Variants of a minibinder against a Clostridium transcriptional regulator

The starting design was a 63-residue minibinder of three helices, set against a transcriptional regulator from Clostridium, or possibly one domain of it. All structures and binding changes described here were predicted by computer, not measured in the lab.

Target sequence: MLMDLEEEPILYSDKNPLKSDTSNEEWSDYYEEFFKKTELKGPAFVGSVIDKNDLLSGRFGRIDRLFVRVDKPDAIIKPPGLYAVTYYRGSYESIVDFYKGFMRKIKEQGLTICGDAYEEYLLNILATQNSRNFVTKISVAVKK

Starting design: SKPPDSPEGKIGRQVAMLIVLFQLVLIRYKLKRQGKDSSKTSELIRKLINGELTSEEAIKEVP

Folding the sequences together gives this model.
């Protein structure tokens, strides 16, 4: 679905230097540094970012950064504009296959990817034990 | 459905770990701000990180 989105204040983690062979401890340090930075007072949706170059190369499994929606003075503004927005229903392990179809649909509509993908885990493992019922919002900036 | 050692299985565990770990850190922060004991939450975080608990198992221990 194509949507013109408004500006959204978000907080990013630092760009992730880590690779698929990174230890769980190194991943934990990366996550904890971000959690401290957010200073959240209540429930929040954590999301992840897939870099544009990874999207264009078919690499859909690498988290480039984390993000949360915040109301803070040091928030960065997620760019407004045209986004391809979709809702994936299913397990996290199958998200790569979903992205392949999503990228194909974007290309078939004559659209060009011009930014990163943003994943938000709306109905997730905290809410249900049935992974088939997870809902993940995926947004990617596009141009005609 | 995907083998646990496959790239897809690893991605699935990474996302689940992100979500659960984020929630546990928020709970620990809230407990510390309230002056309450957070040691159980810290132990869950440690066990999740070192693989002693799966994300599903850790959730069952979350208040």
């Amino acid at each position: 679905m194509l949507m013109d989105l408004e500006e959204e204040p978000i907080l990013y983690s630092d760009k992730n230097p880590l690779k698929s062979d990174t230890s769980n401890e190194e991943w934990s340090d990366y996550y904890e540094e971000f959690f401290k930075k957010t200073e959240l007072k209540g429930p929040a949706f954590v999301g992840s970012v897939i870099d544009k170059n990874d999207l264009l190369s078919g690499r859909f499994g690498r988290i480039d950064r984390l993000f949360v929606r915040v109301d803070k003075p040091d928030a960065i503004i997620k760019p407004p504009g045209l986004y391809a927005v979709t809702y994936y229903r299913g397990s996290y392990e199958s998200i790569v296959d979903f992205y392949k179809g999503f990228m194909r649909k974007i290309k078939e509509q004559g659209l060009t990817i011009c930014g990163d993908a943003y994943e938000e885990y709306l109905l997730n493992i905290l809410a249900t034990q049935n992974s088939r019922n997870f809902v993940t919002k995926i947004s990617v900036a596009v141009k005609k | 459905s995907k083998p646990p050692d496959s790239p897809e299985g690893k991605i699935g565990r990474q996302v689940a770990m992100l979500i659960v770990l984020f929630q546990l850190v928020l709970i620990r922060y809230k407990l510390k701000r309230q002056g309450k004991d957070s040691s159980k939450t810290s132990e869950l975080i440690r066990k999740l990180i070192n693989g002693e608990l799966t994300s599903e198992e850790a959730i069952k221990e979350v208040p």

Helix 1 of the binder supplied most of the interface. Its V15 and I19 lay against target Y92 and Y121, while its L18, L21, F22, V25 and L26 covered a largely hydrophobic surface that included target Y31, F35, L40, V46 and L66. Salt bridges joined binder K2 to target D97 and binder R28 to target E32. From helix 2, I49 met target N24, and from helix 3, I59 rested on target I125 and L126.

Each mutant was made from, and compared with, the working design, meaning the best design up to that point. Its edits were carried forward only if it became the new working design.

1. Introducing I to M at position 49 left the binder's predicted affinity about unchanged. In helix 2, isoleucine had touched target N24, E25 and S28 and made a backbone hydrogen bond to N24. Methionine kept only the contact with S28, which suggested that the others contributed little.

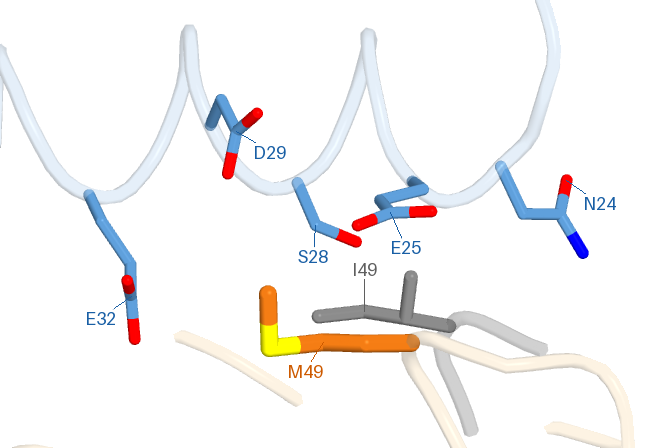
I to M at binder position 49 near target N24, E25 and S28, with the old side chain gray, the new one orange and target residues blue. Throughout, dashed lines are the polar contacts of just the one model drawn; the discussion ignores those that don't recur across predictions.

2. Introducing Q to R at position 14 raised the predicted affinity greatly. Glutamine, in helix 1, had simply leaned on target W27. Arginine kept that contact and added hydrogen bonds to target N24 and the backbone of S20 and T22, plus a backbone hydrogen bond with target Y31. Binder L18 also reached target F35. In this pose, a long side chain with several hydrogen bond donors probably suited the polar rim of the site. This mutant became the working design.

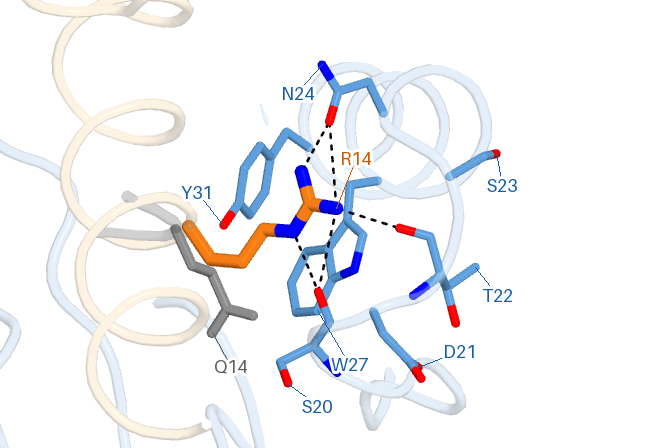
Q to R at binder position 14, with target S20, T22, N24, W27 and Y31.

3. With V to I at position 25 and S to V at position 55, the binder was expected to bind less avidly. In helix 1, residue 25 stayed on target F35 but traded L40 for Y31 and E32. In helix 3, valine settled against target I125, which serine had only grazed. Binder R14 lost its bonds to target T22, N24 and Y31, a possible cost that could not be assigned to either edit alone.

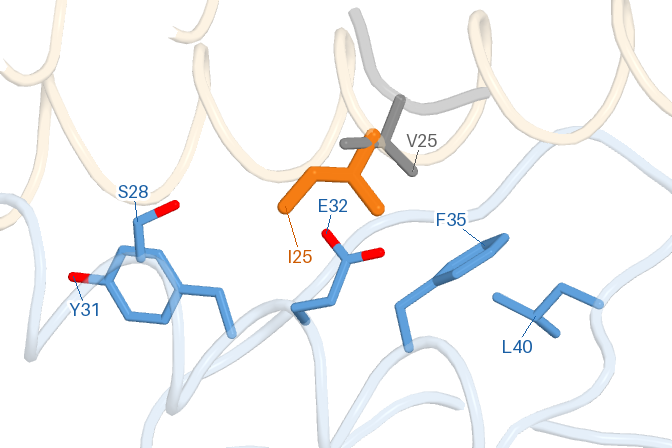
V to I at binder position 25, with target Y31, E32, F35 and L40.

4. Were R to K at position 28 adopted, the prediction was that the target would be held far more weakly. Arginine had formed a salt bridge from helix 1 to target E32, which the shorter lysine scarcely reached despite its equal charge. Binder R14 also lost its hydrogen bond to target N24, so the damage may have extended beyond the salt bridge itself.

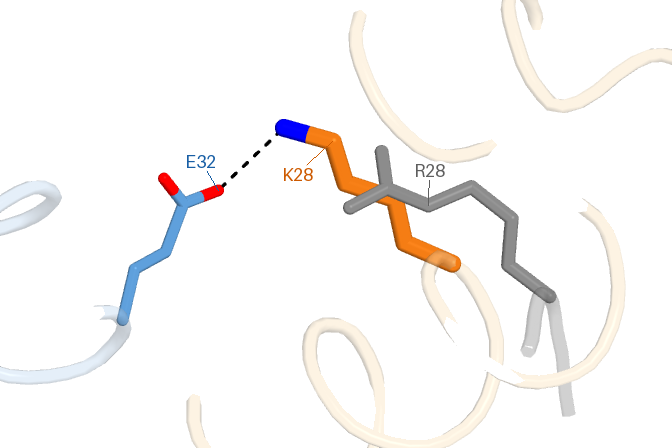
R to K at binder position 28, with target E32.

5. Introducing I to Q at position 11 and S to W at position 55 sharply decreased the computed affinity. Glutamine in helix 1 kept isoleucine's contact with target G61 and added I63, tryptophan in helix 3 pressed on target I125, and binder E8 met target V96. These added contacts did not explain the decline, and the effects of the two edits could not be separated.

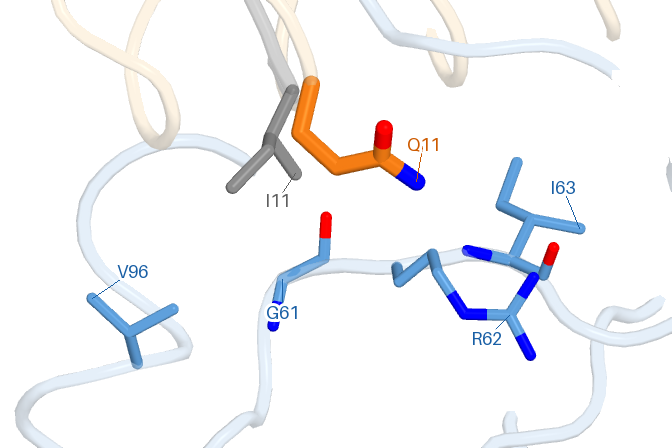
I to Q at binder position 11, with target G61, I63 and V96.

6. Introducing K to R at position 10 and K to I at position 60 kept the predicted affinity about level. In helix 1, lysine had touched target S20, whereas arginine also hydrogen bonded to it and reached D21. In helix 3, isoleucine gave up a faint contact with target Q129. Polar bonds to a loop often compete with water, which may be why the new one brought no net benefit.

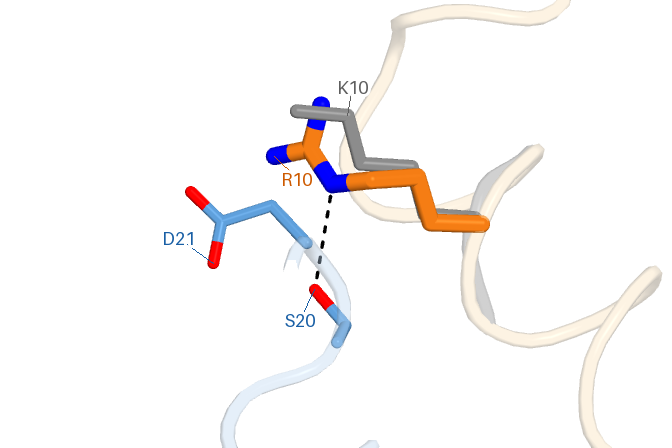
K to R at binder position 10, with target S20 and D21.

7. With I to L at position 11 and Q to R at position 23, the binder was expected to bind much as before. Both edits lay in helix 1. Leucine retained target G61 and added I63, while arginine rested on target L126 as glutamine had. Residue 11 touched the same partners as in mutant 5, hinting that the earlier loss came from glutamine's polarity or from the accompanying tryptophan.

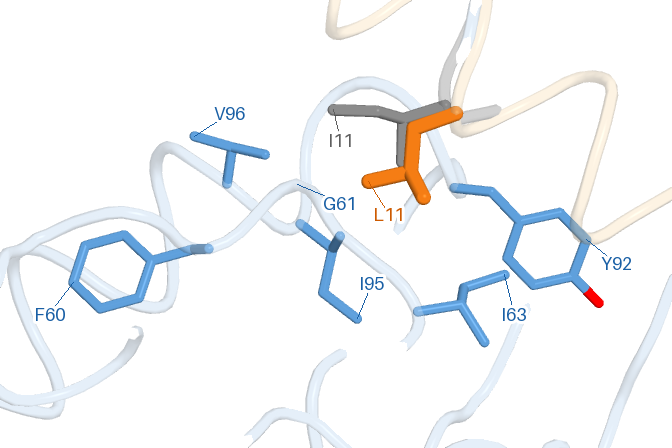
I to L at binder position 11, with target G61, I63, Y92 and V96.

8. Were R to P at position 14 and E to V at position 56 adopted, the target was predicted to be held much more weakly. Proline kept none of arginine's contacts, and valine in helix 3 only skimmed target I125, where glutamate had packed. The binder shifted, gaining a salt bridge from its R13 to target E119 but losing the one from its K2 to target D97. Proline cannot donate hydrogen bonds and tends to distort helices, making it the likelier cause, although it was not tested alone.

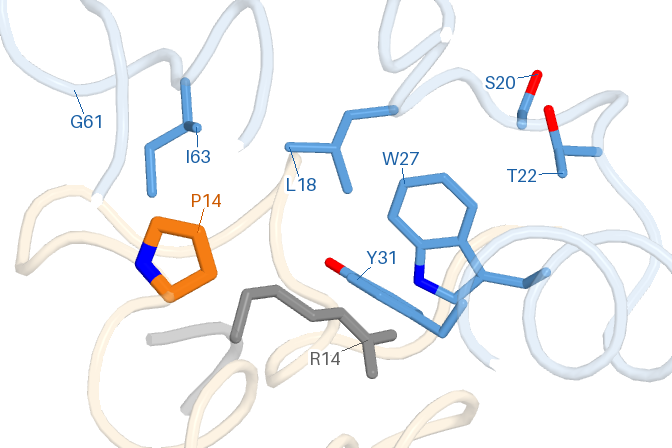
R to P at binder position 14, with target S20, T22, W27 and Y31.

9. Introducing L to R at position 21 greatly decreased the modelled affinity. Leucine, in the middle of helix 1, had nestled against target S28, Y31 and F35. Arginine made a hydrogen bond to target S28 and a salt bridge to E32 but left Y31, and binder R14 lost its bonds to target T22 and N24. The new polar links apparently could not repay the cost of placing a charge beside an aromatic surface.

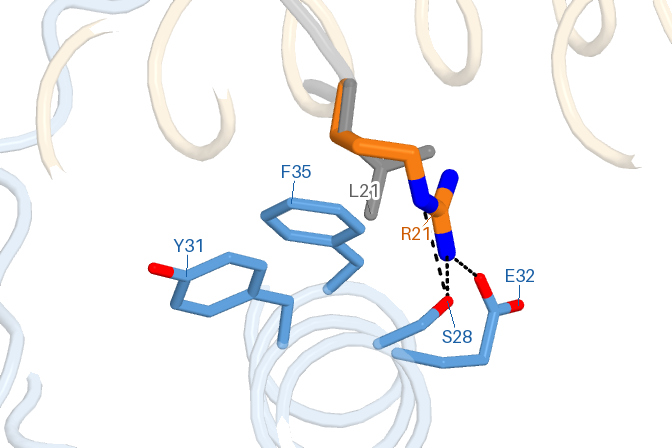
L to R at binder position 21, with target S28, Y31, E32 and F35.

10. Introducing L to K at position 48 lowered the predicted affinity steeply. This helix 2 leucine had only brushed target N24, and lysine made no lasting contact, so direct interactions explained little. However, binder R14 and M17 both lost interactions with target N24. The leucine may have mattered by supporting the binder's own fold and positioning its neighbors.

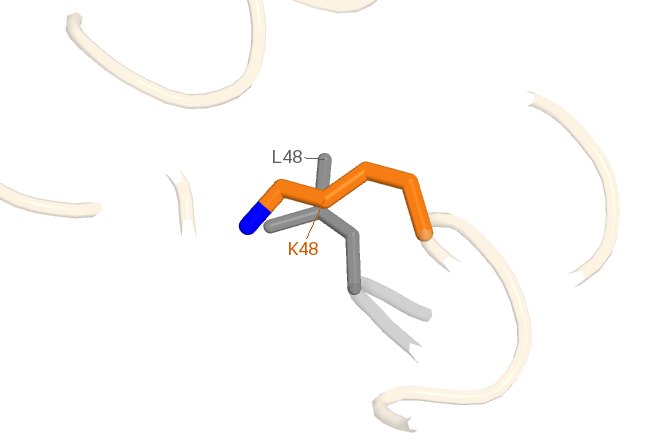
L to K at binder position 48, with no target residue near enough to be drawn.

11. With F to Y at position 22 and E to L at position 56, the binder was predicted to bind about as avidly as before. Tyrosine stayed on target F35 and V46 and replaced packing against A44 with a hydrogen bond to its backbone. Leucine in helix 3 kept target I125 and added Q129. The salt bridge from binder R28 to target E32 disappeared, so gains and losses may have balanced.

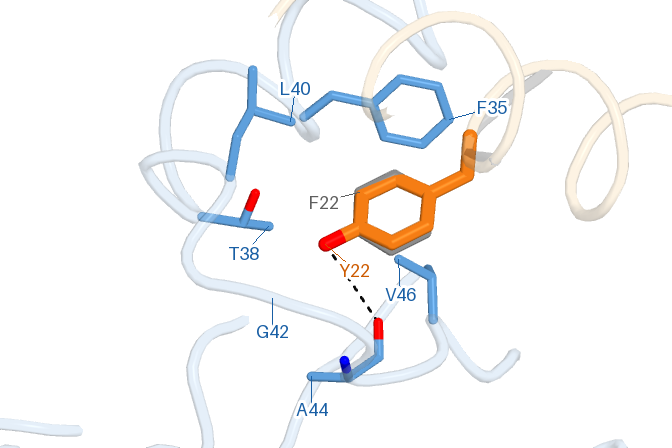
F to Y at binder position 22, with target F35, A44 and V46.

12. Were K to R at position 2 adopted, the target was expected to be held about equally tightly. In the binder's opening loop, arginine reproduced both lysine's contact with target E93 and its salt bridge to D97. Either positive side chain seemed to serve this acidic patch.

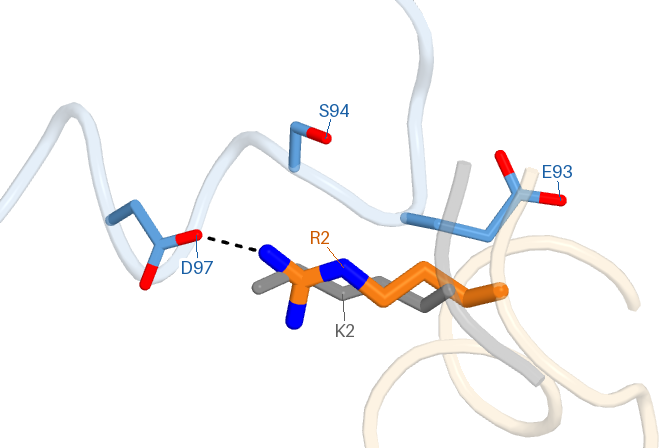
K to R at binder position 2, with target E93, S94 and D97.

13. Introducing K to P at position 2 and I to V at position 11 increased the predicted affinity. Proline lay against target D97 without a salt bridge, and valine left target G61 for a glancing contact with V96. The pose shifted, bringing binder R13, V15 and A16 onto target E93, G61 and Y92, respectively, while binder R14 lost its contacts with target W27 and Y31. The gain plausibly came from this reseating of helix 1, though neither edit could be credited alone. Both entered the working design.

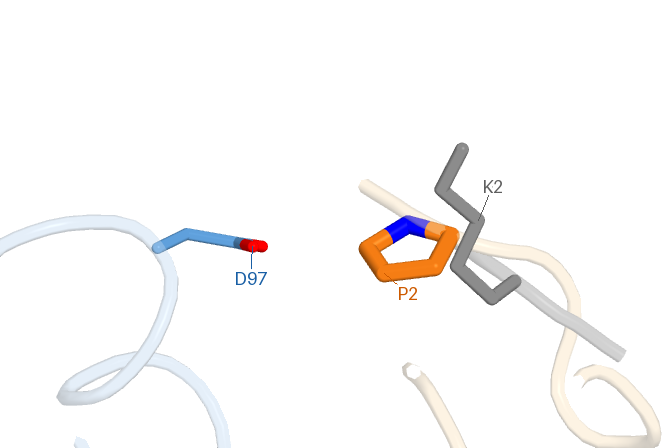
K to P at binder position 2 near target D97, with the old binder laid onto the new pose.

14. Introducing L to G at position 24 and K to S at position 60 lowered the computed affinity drastically. Leucine had lain against target I125, and lysine had made a backbone hydrogen bond with target Q129. The mutant could not be placed reliably on the target, so its contacts were unknown. Glycine removes a side chain and favors flexibility, and it may have loosened helix 1, but a share for serine could not be excluded.

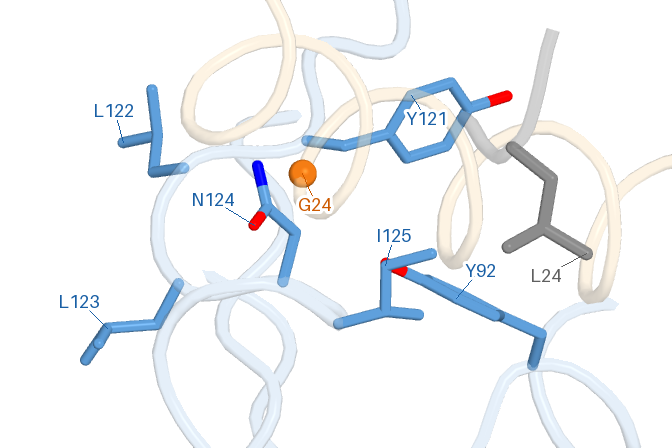
L to G at binder position 24 near target Y121, N124 and I125, with the mutant laid onto the earlier design's pose.

15. With F to M at position 22 and K to L at position 30, the binder was expected to bind more avidly. Methionine kept target Y31, L66 and Y121 from phenylalanine's wider set of partners. Further along helix 1, leucine exchanged lysine's hydrogen bond to the backbone of target G42 for packing across L40, K41 and G42, and binder R33 settled on the same loop. A flexible side chain in the hydrophobic center, less positive charge beside target K41, or both may have helped. This mutant became the working design.

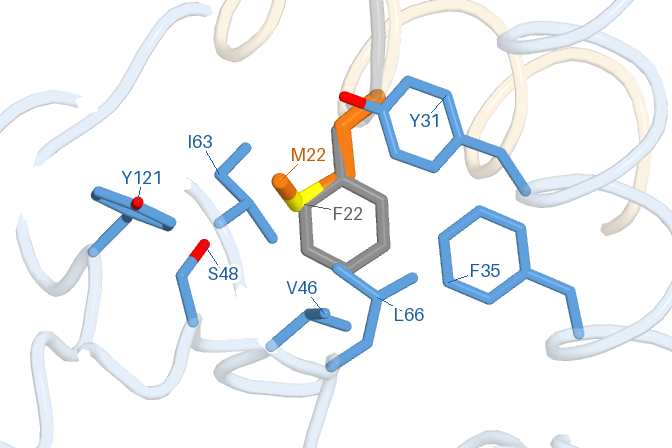
F to M at binder position 22, with target Y31, F35, V46, L66 and Y121.

16. Were R to Y at position 13 and L to F at position 18 adopted, the target was predicted to be held more weakly. Both helix 1 positions kept their partners, with tyrosine just grazing target E93 and phenylalanine retaining target W27 and the backbone bond with Y31. These contacts did not account for the drop, although the loss of binder R14's bond to target N24 hinted at a poorer fit nearby.

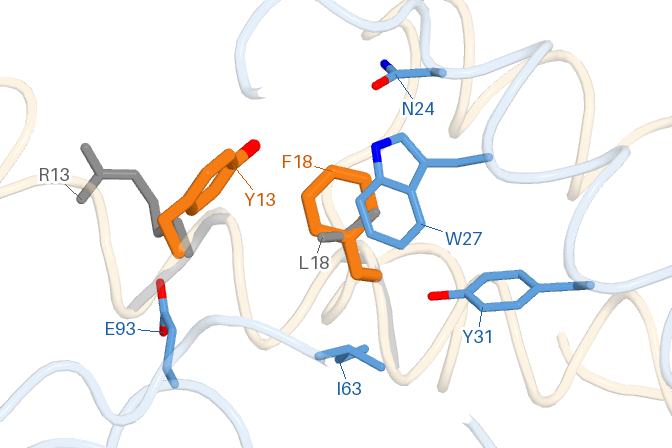
R to Y at binder position 13 and L to F at position 18, with target N24, W27, Y31 and E93.

17. Introducing Q to F at position 23 and R to K at position 33 left the modelled affinity essentially unchanged. Glutamine had hydrogen bonded to target Y92 and the backbone of I125, whereas phenylalanine simply lay against target Y121, N124 and I125. Late in helix 1, lysine lost arginine's bonds to the backbone of target E39 and L40. New nonpolar contacts, including binder M22 on target F35, may have offset the lost bonds.

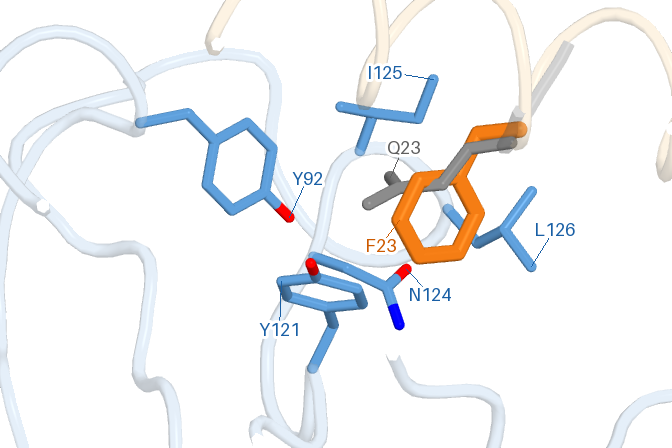
Q to F at binder position 23, with target Y92, Y121, N124 and I125.

18. Introducing K to H at position 32 and I to L at position 59 roughly maintained the predicted affinity. Histidine gave up lysine's marginal contact with target E32. In helix 3, leucine stayed on target F134 and traded Q129 for I125 and S131. This patch seemed to accept either of these similarly sized hydrophobic side chains.

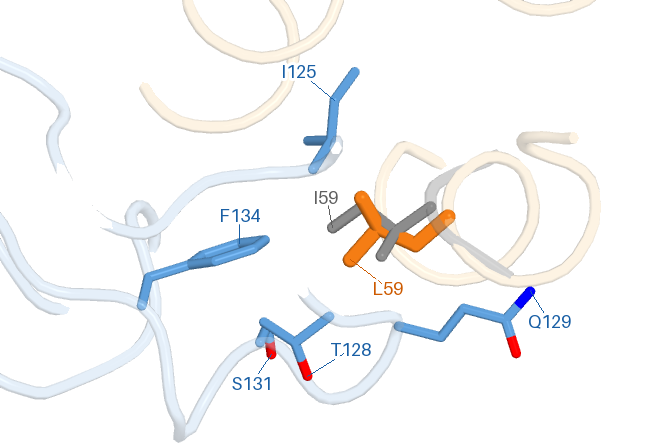
I to L at binder position 59, with target I125, Q129, S131 and F134.

19. With R to Q at position 14 and Q to F at position 23, the binder was expected to bind about as before. Glutamine at 14 lost arginine's hydrogen bond to target N24, and phenylalanine again replaced polar bonds with packing, here on target Y121, N124, I125 and L126. Arginine had already shed most of its contacts, so it perhaps mattered less in the shifted pose, though phenylalanine could have masked a loss.

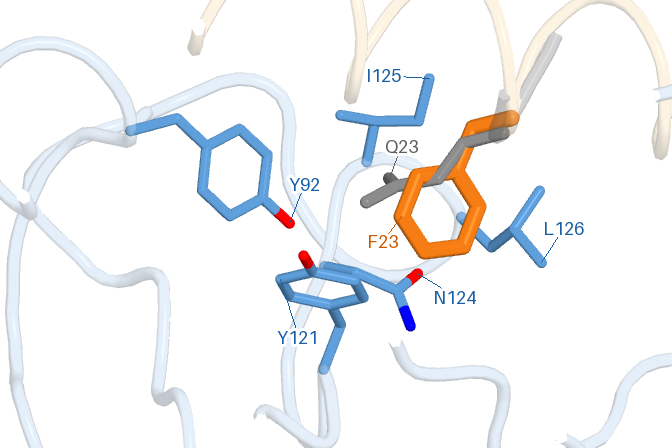
Q to F at binder position 23, with target Y92, Y121, N124, I125 and L126.

The best design overall was mutant 15, which was predicted to bind far better than the start and had a confidently modelled interface. It carried K to P at position 2, I to V at position 11, Q to R at position 14, F to M at position 22 and K to L at position 30.

Final design: SPPPDSPEGKVGRRVAMLIVLMQLVLIRYLLKRQGKDSSKTSELIRKLINGELTSEEAIKEVP

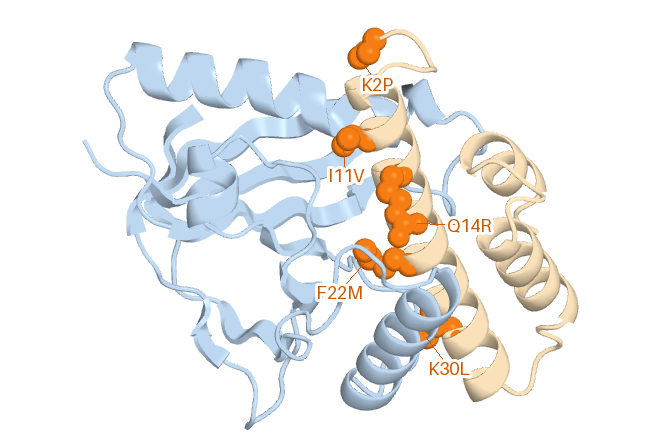
The whole final complex, with the target pale blue, the binder pale orange and the side chains that differ from the start as orange spheres.

For this target, the predictions favored an intact helix 1 with a long hydrophobic face. Binder L18, L21, M22, V25 and L26 covered the surface around target W27, Y31, F35 and L66, while binder A16, I19, V20, L24 and I27 met the region of target Y92, Y121 and I125. Methionine at binder position 22 was favored together with leucine at 30, as was proline at 2 together with valine at 11.

At the rim, the predictions favored arginine at binder position 14, near target N24, most clearly in the original pose, and arginine over lysine at binder position 28, opposite target E32. Binder positions 23, 49 and 59 were more forgiving: 23 accepted glutamine, arginine or phenylalanine in the combinations tried, and 49 and 59 each accepted another medium-sized hydrophobic side chain.

The predictions disfavored a positive charge in place of binder L21 or L48. On the less certain evidence of paired edits, they also disfavored proline or glycine within helix 1, aromatic rings at both 13 and 18, and larger hydrophobic residues at 55 alongside isoleucine at 25 or glutamine at 11. Extra contacts alone did not ensure better predicted binding, especially when they came at the expense of the hydrophobic face or the polar bonds at its edge.